# Stepwise changes to an antibody Fv against a DUF6894 protein

The target is a DUF6894 domain-containing protein from Microvirga sp. VF16.

Target sequence: MRCYFHLVSGHNVIADDTGIDVANLQTAEAEARKAIQELRREGEEADEIWDDWQLNVADAAGRVLLSLPLKAVL

Starting Fv, numbered sequentially along each chain: VH: EVQLVESGGGLVQPGGSLRLSCAASGFIFALQSMSWVRQAPGKGPEWVANIKVFDGKIHYVDSVKGRFTISRDNAKNSLYLQMNSLRAEDTAVYYCARLMGRENLFLYWGQGTLVTVSS VL: DIQMTQSPSSLSASVGDRVTVTCRASEFISNKLNWYQQKPGKAPKVLIYAADNLESGVPSRFSGSGSGTDFTLTISSLQPEDFATYYCQQGYSRRITFGQGTKLEIK

The two are predicted to dock like this:
Amino acid sequence: MRCYFHLVSGHNVIADDTGIDVANLQTAEAEARKAIQELRREGEEADEIWDDWQLNVADAAGRVLLSLPLKAVL
Amino acid sequence: EVQLVESGGGLVQPGGSLRLSCAASGFIFALQSMSWVRQAPGKGPEWVANIKVFDGKIHYVDSVKGRFTISRDNAKNSLYLQMNSLRAEDTAVYYCARLMGRENLFLYWGQGTLVTVSS
Amino acid sequence: DIQMTQSPSSLSASVGDRVTVTCRASEFISNKLNWYQQKPGKAPKVLIYAADNLESGVPSRFSGSGSGTDFTLTISSLQPEDFATYYCQQGYSRRITFGQGTKLEIK
Repeated sequence: MRCYFHLVSGHNVIADDTGIDVANLQTAEAEARKAIQELRREGEEADEIWDDWQLNVADAAGRVLLSLPLKAVL
Repeated sequence: EVQLVESGGGLVQPGGSLRLSCAASGFIFALQSMSWVRQAPGKGPEWVANIKVFDGKIHYVDSVKGRFTISRDNAKNSLYLQMNSLRAEDTAVYYCARLMGRENLFLYWGQGTLVTVSS
Repeated sequence: DIQMTQSPSSLSASVGDRVTVTCRASEFISNKLNWYQQKPGKAPKVLIYAADNLESGVPSRFSGSGSGTDFTLTISSLQPEDFATYYCQQGYSRRITFGQGTKLEIK
């Protein structure tokens, strides 16, 4: 299945227009958690900027299959 | 599976221009900070430019400011370096790299593309 | 800019030797020091990040130490595949800089 990984905060969106192919939703969640962990390591604009952001995993029609707040991922 | 593939290098005369491309795959490109790093023959690497995941943060090494422009196209999973007013000292292998962390780590590197600036 | 000075510039060593490479920053960089290995014709590869953290998949014979301005990379028992050039890199400043490298050759 093709999944798209969008960062959102209110009406702000950093869009993943390409997506990646994943075997199932569990694999998509693993990719999302990995991406969040890497984003939280970002240097000068990391944790405080990200506190109200979430990562949405969507399908090709734009339907949100999973939503992970950045602050909720360890 | 992570791949970064640079292209667009070649031989160019001083004052010329080149556009380098980096095709990314195996990760969610839109969510990654990216960098260009170059290495002149027989020398250590030199950082050239960064583009952070939020498009408002771009930094250049002083020697290329005003001549080079880093950009990205998230729809094409691609990073670019437009190089204008090239000089002999710009001769190097140019690497595309993922930039990560508070320590500004160059975590993954492509295999590089050679730029030669010579008469 | 923050200058990174590596010592020695080159050294010869035998398989099994303990090897130490140093990196000195011209100003305080906290622990924002990364180490890379580069073999001829290849891109650099991460060994150590943030002074003393071993990157996943890197053999435990590699270790890093130091903070502030003085940093050390140690290979506890040199293997044939460790003959390469090693670079330090500071990520403290937005003007990121590398050391000039240390070439490790077989004796």

All structures and binding effects here are model predictions, and experiments might show otherwise.

## VH Glu103Arg

In the starting design, the initial lead, VH Glu103 of CDR-H3 forms a salt bridge with target Arg41. After Glu103Arg, the binder is predicted to bind more loosely. Two positive charges now sit close together, and trading attraction for repulsion probably explains the loss.

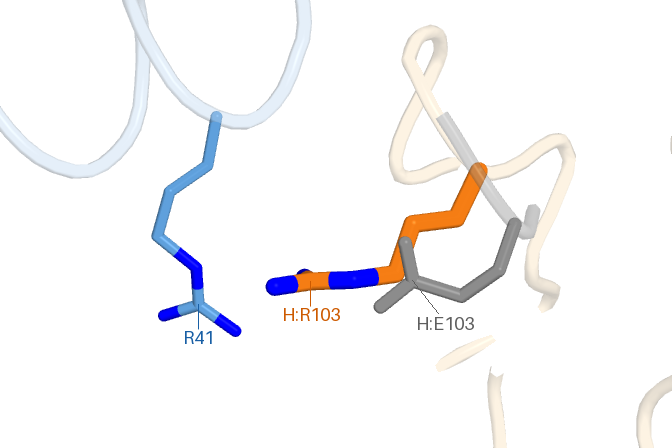
VH Glu103Arg beside target Arg41, with the old side chain gray, the new one orange and the target blue. These views use one predicted model apiece and draw its polar contacts as dashes; the discussion ignores those that don't recur across predictions.

## VH Ile28Pro/Leu99Thr

VH Ile28 in CDR-H1 packs against target Phe5 and Asp16, while VH Leu99 in CDR-H3 grazes target Glu42. According to the prediction, the pair makes the binder far worse at holding the target. No reliable pose emerges. Proline may distort CDR-H1, but the two effects cannot be separated.

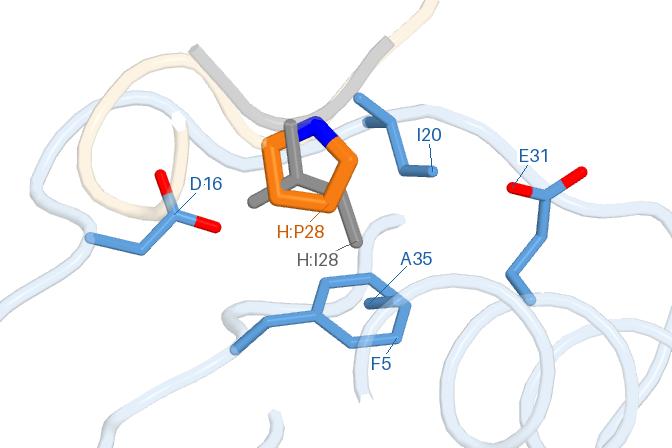
VH Ile28Pro with target Phe5, Asp16 and Ile20.

## VH Leu31Val/Phe54Arg/Gly101Tyr

VH Leu31 (CDR-H1) rests on target Leu7, VH Phe54 (CDR-H2) on target Ile49 and Trp50, and VH Gly101 (CDR-H3) skims target Arg41 and Glu42. The predicted effect on binding is detrimental. The pose is uncertain, though a charged arginine plausibly suits the hydrophobic patch less well than phenylalanine.

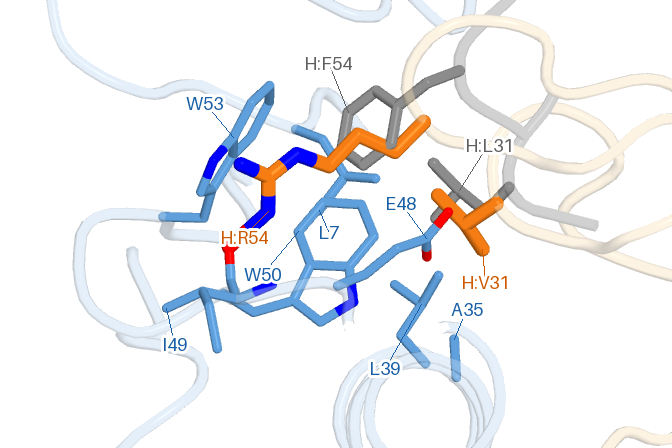
VH Phe54Arg and Leu31Val with target Leu7, Ile49 and Trp50.

## VH Leu31Val/Arg102Gln/VL Tyr49His

VH Leu31 touches target Leu7. VH Arg102 in CDR-H3 makes a backbone-to-backbone hydrogen bond with target Arg41 and lies against Gly43, and framework VL Tyr49 brushes the same Arg41. The candidate behaves as a compromised binder in the model. VH Val31 and Gln102 keep these contacts and VL His49 hydrogen-bonds to target Arg41, while VH Ile28 leaves target Asp16. Such modest shifts offer no clear explanation.

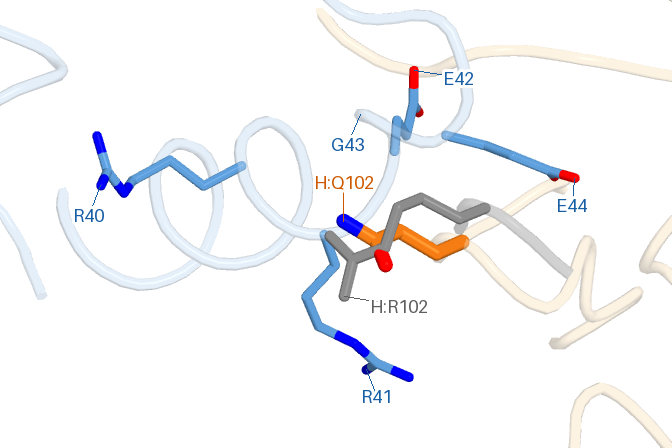
VH Arg102Gln with target Arg40 through Glu44.

## VH Leu99Phe/Gly101Arg/Arg102Asn

In CDR-H3, VH Leu99 and Gly101 sit at the fringe of target Glu42, and VH Arg102 holds the target backbone at Arg41. If the binder acquires these changes, the complex is expected to be less stable. Yet VH Arg101 bridges to target Glu45, VH Asn102 bonds to the backbone of target Arg41 and Glu42, and VL Glu55 pairs with target Arg41. The added contacts leave the loss unexplained.

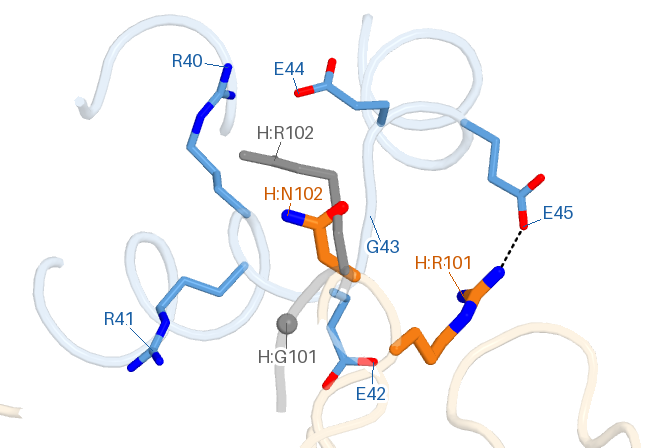
VH Arg102Asn and Gly101Arg with target Arg40 through Glu45.

## VH Leu31Trp/Arg98Lys/Gly101Arg

VH Leu31 meets target Leu7, VH Arg98 in CDR-H3 forms a salt bridge with target Glu38, and VH Gly101 makes only glancing contact. After these changes, the binder is expected to bind far more loosely. The model cannot place it with confidence. Tryptophan may be too bulky, or lysine may reproduce the bridge poorly.

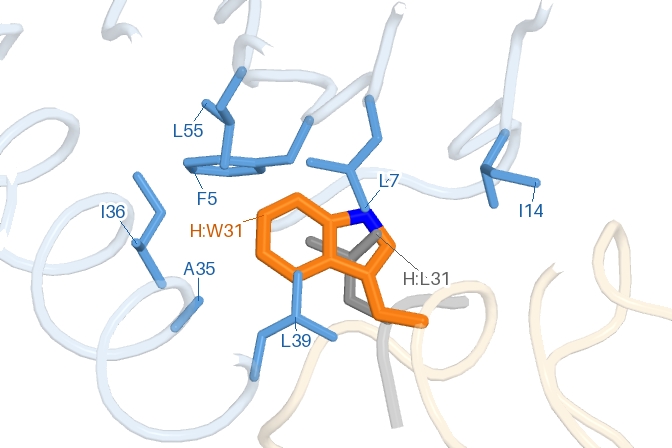
VH Leu31Trp with target Phe5, Leu7 and Leu39.

## VH Gln32Lys

VH Gln32 in CDR-H1 hydrogen-bonds to Glu38 on a target helix. According to the prediction, Gln32Lys makes the binder better at holding the target, and this candidate becomes the current lead. The hydrogen bond turns into a salt bridge, so the gain probably comes from meeting an acidic side chain with a full positive charge.

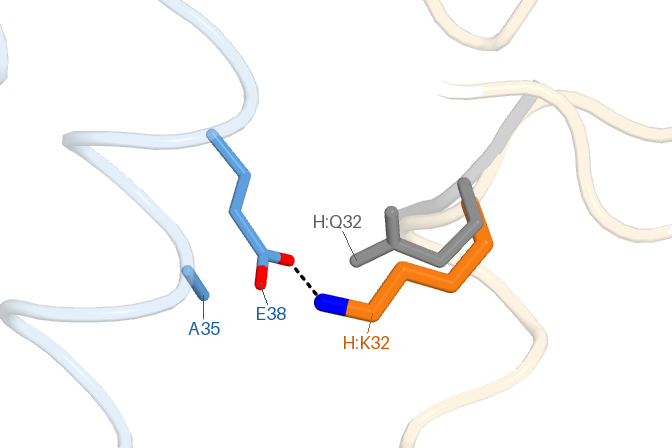
VH Gln32Lys with target Ala35 and Glu38.

## VH Val53Leu/Phe54His/Met100Arg

In the current lead, VH Val53 (CDR-H2) contacts target Leu39, VH Phe54 covers target Ile49, Trp50 and Trp53, and VH Met100 (CDR-H3) lies against target Glu38. The computed effect is favorable, and all three changes are carried forward.

VH Leu53 reaches target Ile14 and Trp50, VH His54 keeps target Ile49 and Trp50, and VL Lys32 gains a salt bridge with target Glu44. VH Arg100 packs against target Arg41 despite their like charges. Extra hydrophobic reach and the new bridge may outweigh that repulsion, although no single change can be credited.

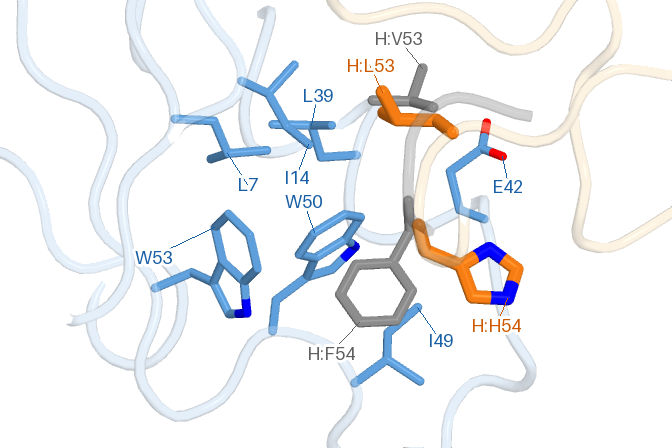
VH Phe54His and Val53Leu with target Ile14, Leu39, Ile49 and Trp50.

## VH Lys52Asn

VH Lys52 in CDR-H2 has no steady contact with the target. Lys52Asn is modelled as a compromised binder relative to the current lead. Asparagine makes no steady contact either, but VH Arg102 leaves target Gly43 and VL Lys32 loses its bridge to target Glu44. Removing a positive charge may weaken attraction to this acidic region.

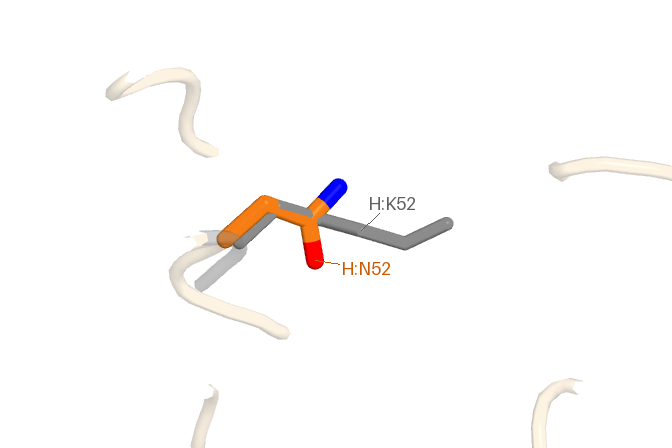
VH Lys52Asn, with no target residue close enough to draw.

## VH Ala30Gly/Arg102Lys

VH Ala30 in CDR-H1 packs against target Asp16. VH Arg102 now hydrogen-bonds to the backbone of target Arg40, Arg41 and Gly43 and also touches Glu45. With both changes, the complex is expected to be much less stable. No dependable pose results. Glycine removes a small packing group, and lysine offers fewer hydrogen-bond donors than arginine; either could matter.

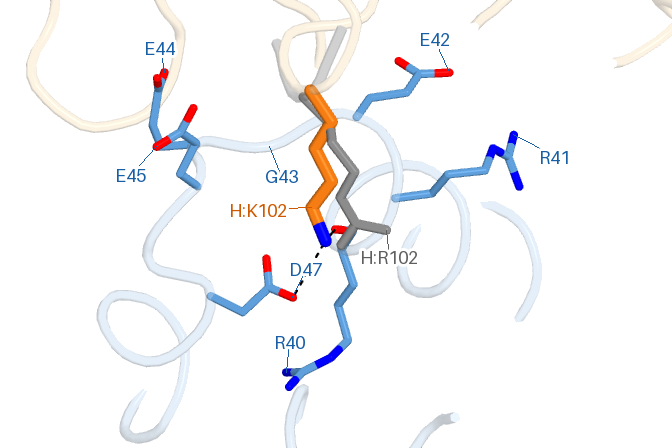
VH Arg102Lys with target Arg40 through Glu45.

## VH Leu31Val/Gly101Arg/Arg102Asn

VH Leu31 now contacts target Leu7 and Leu39, VH Gly101 skims target Arg41 and Glu42, and VH Arg102 grips the backbone there. After these changes, the binder is predicted to bind far more loosely. Its placement is unresolved, but the shorter side chains at VH 31 and 102 may give up packing and hydrogen bonds.

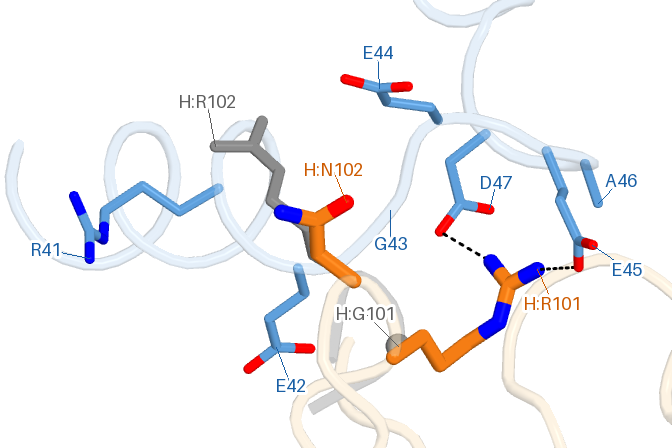
VH Arg102Asn and Gly101Arg with target Arg41 through Asp47.

## VH Leu31Arg/Arg98Lys/Arg100His

VH Leu31 sits on target Leu7 and Leu39, VH Arg98 pairs with target Glu38, and VH Arg100 lies against target Arg41. The prediction is that these changes make the binder far worse at holding the target. The model settles on no pose. Placing a charge among leucines is one plausible cost.

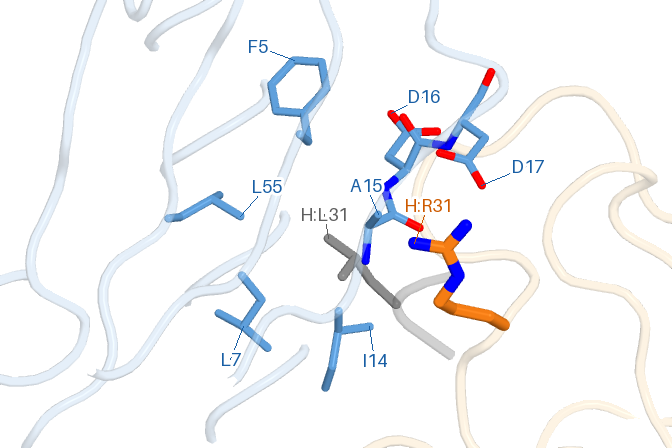
VH Leu31Arg, laid onto the earlier design's pose, with target Phe5, Leu7 and Asp16.

## VL Arg95Pro

VL Arg95 in CDR-L3 makes no lasting target contact. The predicted effect of Arg95Pro is detrimental. Proline also stays clear of the target, while the VH Arg102 contact with target Gly43 and the VL Lys32 bridge to target Glu44 disappear. The cause is presumably indirect, through lost charge or altered loop shape.

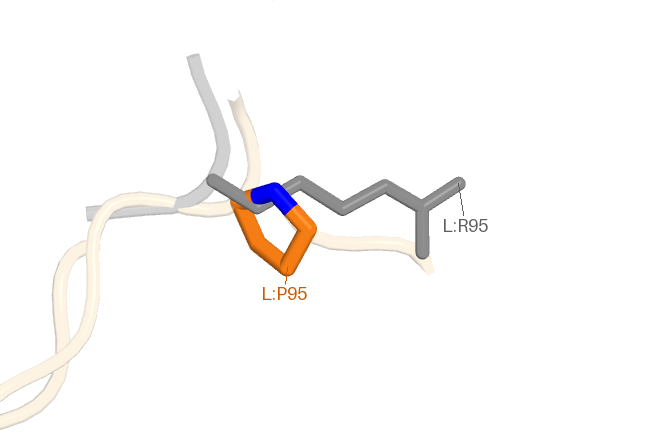
VL Arg95Pro, with no target residue near enough to show.

## VH Ile28Thr/Leu31Ile/Gly101Ala

VH Ile28 contacts target Phe5 and Asp16, VH Leu31 contacts target Leu7 and Leu39, and VH Gly101 hardly meets the target. The candidate behaves as a severely compromised binder in the model. It has no trustworthy pose. The changes look mild, but CDR-H1 packing may depend on side-chain shape as well as hydrophobicity.

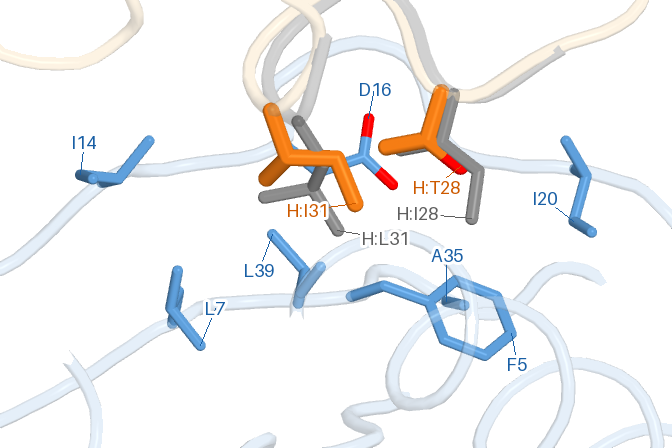
VH Leu31Ile and Ile28Thr, laid onto the earlier design's pose, with target Phe5, Leu7, Asp16 and Leu39.

## VH His54Leu/Gly101Pro

VH His54 packs against target Ile49 and Trp50, and VH Gly101 grazes target Arg41 and Glu42. If the binder acquires both changes, the complex is expected to be more stable. This candidate becomes the current lead.

VH Leu54 lies against target Glu45, Trp50 and Trp53, and VH Pro101 against target Glu44. VH Lys32 and Lys52 gain salt bridges with target Glu42 and Glu44, respectively, and VH Arg100 now meets target Glu42. VH Ser33 loses a hydrogen bond to that glutamate, and VH Leu53 withdraws from target Ile14 and Trp50. Leucine may suit the tryptophans and proline may stiffen CDR-H3 in a useful shape, but neither is tested alone.

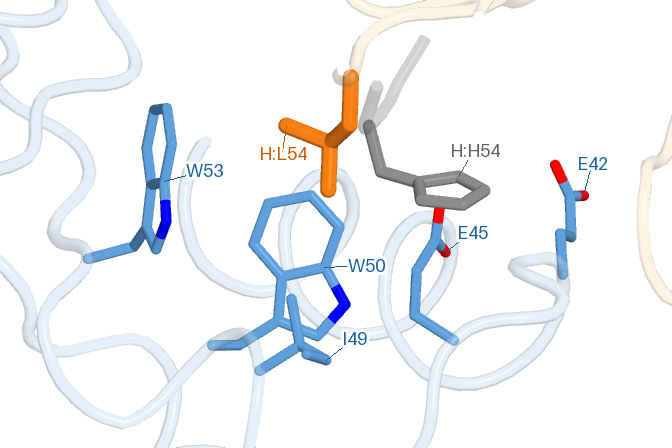
VH His54Leu with target Glu45, Ile49, Trp50 and Trp53.

## VH Lys52Asn/VL Arg95Pro

VH Lys52 now packs and pairs with target Glu44, whereas VL Arg95 still has no steady contact. After both changes, the binder is expected to bind far more loosely. VH Asn52 only brushes target Glu44, VH Leu54 leaves target Glu45, and VH Arg102 loses hydrogen bonds to the target backbone. Each change alone was unfavorable in an earlier lead, and the broken salt bridge probably adds to the cost.

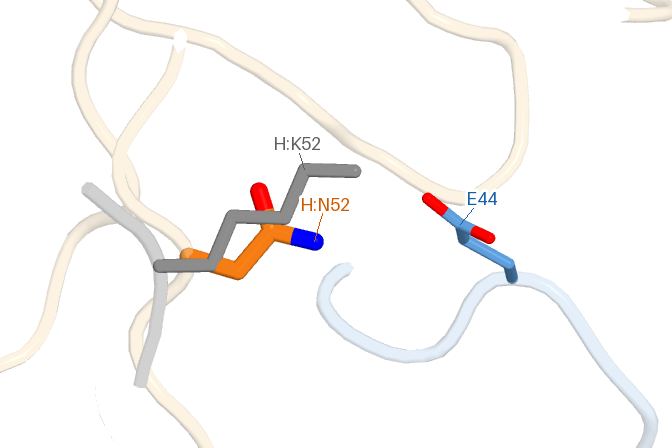
VH Lys52Asn with target Glu44.

## VH Ile28Leu/Leu53His/Leu54Thr

VH Ile28 rests on target Phe5 and Asp16, VH Leu53 skims target Ile14 and Leu39, and VH Leu54 covers target Glu45, Trp50 and Trp53. According to the prediction, these changes leave the binder much worse at holding the target. The pose is uncertain, though threonine may be too small to cover the tryptophans.

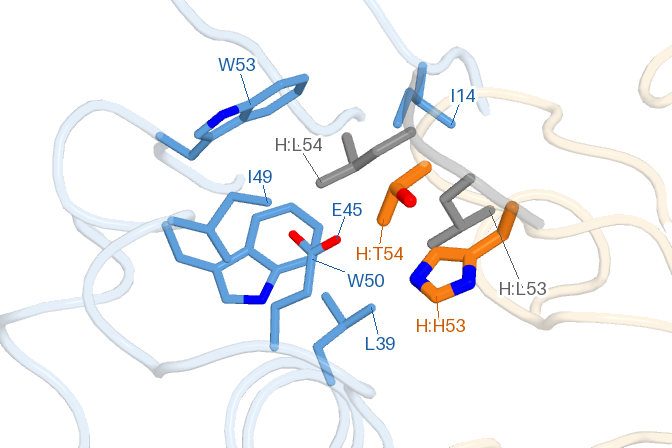
VH Leu54Thr and Leu53His with target Ile14, Leu39, Trp50 and Trp53.

## VH Ile28Leu/Pro101Glu

VH Ile28 touches target Phe5 and Asp16, and VH Pro101 touches target Glu44. The computed effect of the pair is strongly detrimental. VH Leu28 keeps target Phe5 but trades Asp16 for Ile20. VH Glu101 makes a backbone hydrogen bond with target Glu42 while bringing a negative charge close to Glu44. Repulsion there is a plausible cause, although the change at VH 28 may contribute.

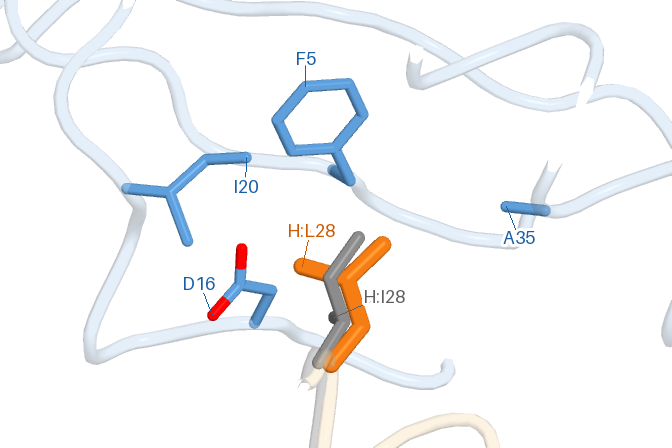
VH Ile28Leu with target Phe5, Asp16 and Ile20.

## Final design

The best design carries VH Gln32Lys/Val53Leu/Phe54Leu/Met100Arg/Gly101Pro, with VL unchanged. It is predicted to bind far better than the starting Fv, and its interface is modelled with moderate confidence.

Final sequence: VH: EVQLVESGGGLVQPGGSLRLSCAASGFIFALKSMSWVRQAPGKGPEWVANIKLLDGKIHYVDSVKGRFTISRDNAKNSLYLQMNSLRAEDTAVYYCARLRPRENLFLYWGQGTLVTVSS VL: DIQMTQSPSSLSASVGDRVTVTCRASEFISNKLNWYQQKPGKAPKVLIYAADNLESGVPSRFSGSGSGTDFTLTISSLQPEDFATYYCQQGYSRRITFGQGTKLEIK

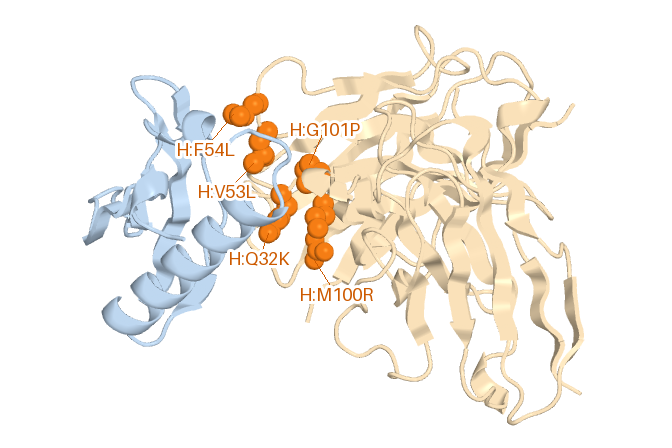
The final complex, with the target pale blue, the binder pale orange and side chains that differ from the start as orange spheres.

## What the predictions favor

The predictions favor positive charge facing the target's acidic helix and the loop after it. VH Lys32 pairs with target Glu38 and Glu42, VH Arg100 with Glu42, and VH Lys52 with Glu44. VH Lys32 is the only gain isolated by a single change. VH Arg102 hydrogen-bonds to the target backbone from Arg40 to Gly43, and VH Pro101 packs against target Glu44.

Elsewhere they favor nonpolar side chains of matching shape: VH Ile28 and Ala30 at target Phe5 and Asp16, VH Leu31 at Leu7, and VH Leu54 at Trp50 and Trp53. Framework VH Asn77 adds a hydrogen bond to target Thr18. Every candidate that alters VH 28, 31 or 102 is predicted to bind worse, though always with other changes present.

Positive charge is not favored everywhere, since arginine at VH 103 confronts target Arg41. The predictions also argue against removing VH Lys52 or placing proline at VL 95 and, less directly, against an acidic residue at VH 101 or arginine at the hydrophobic positions VH 31 and 54.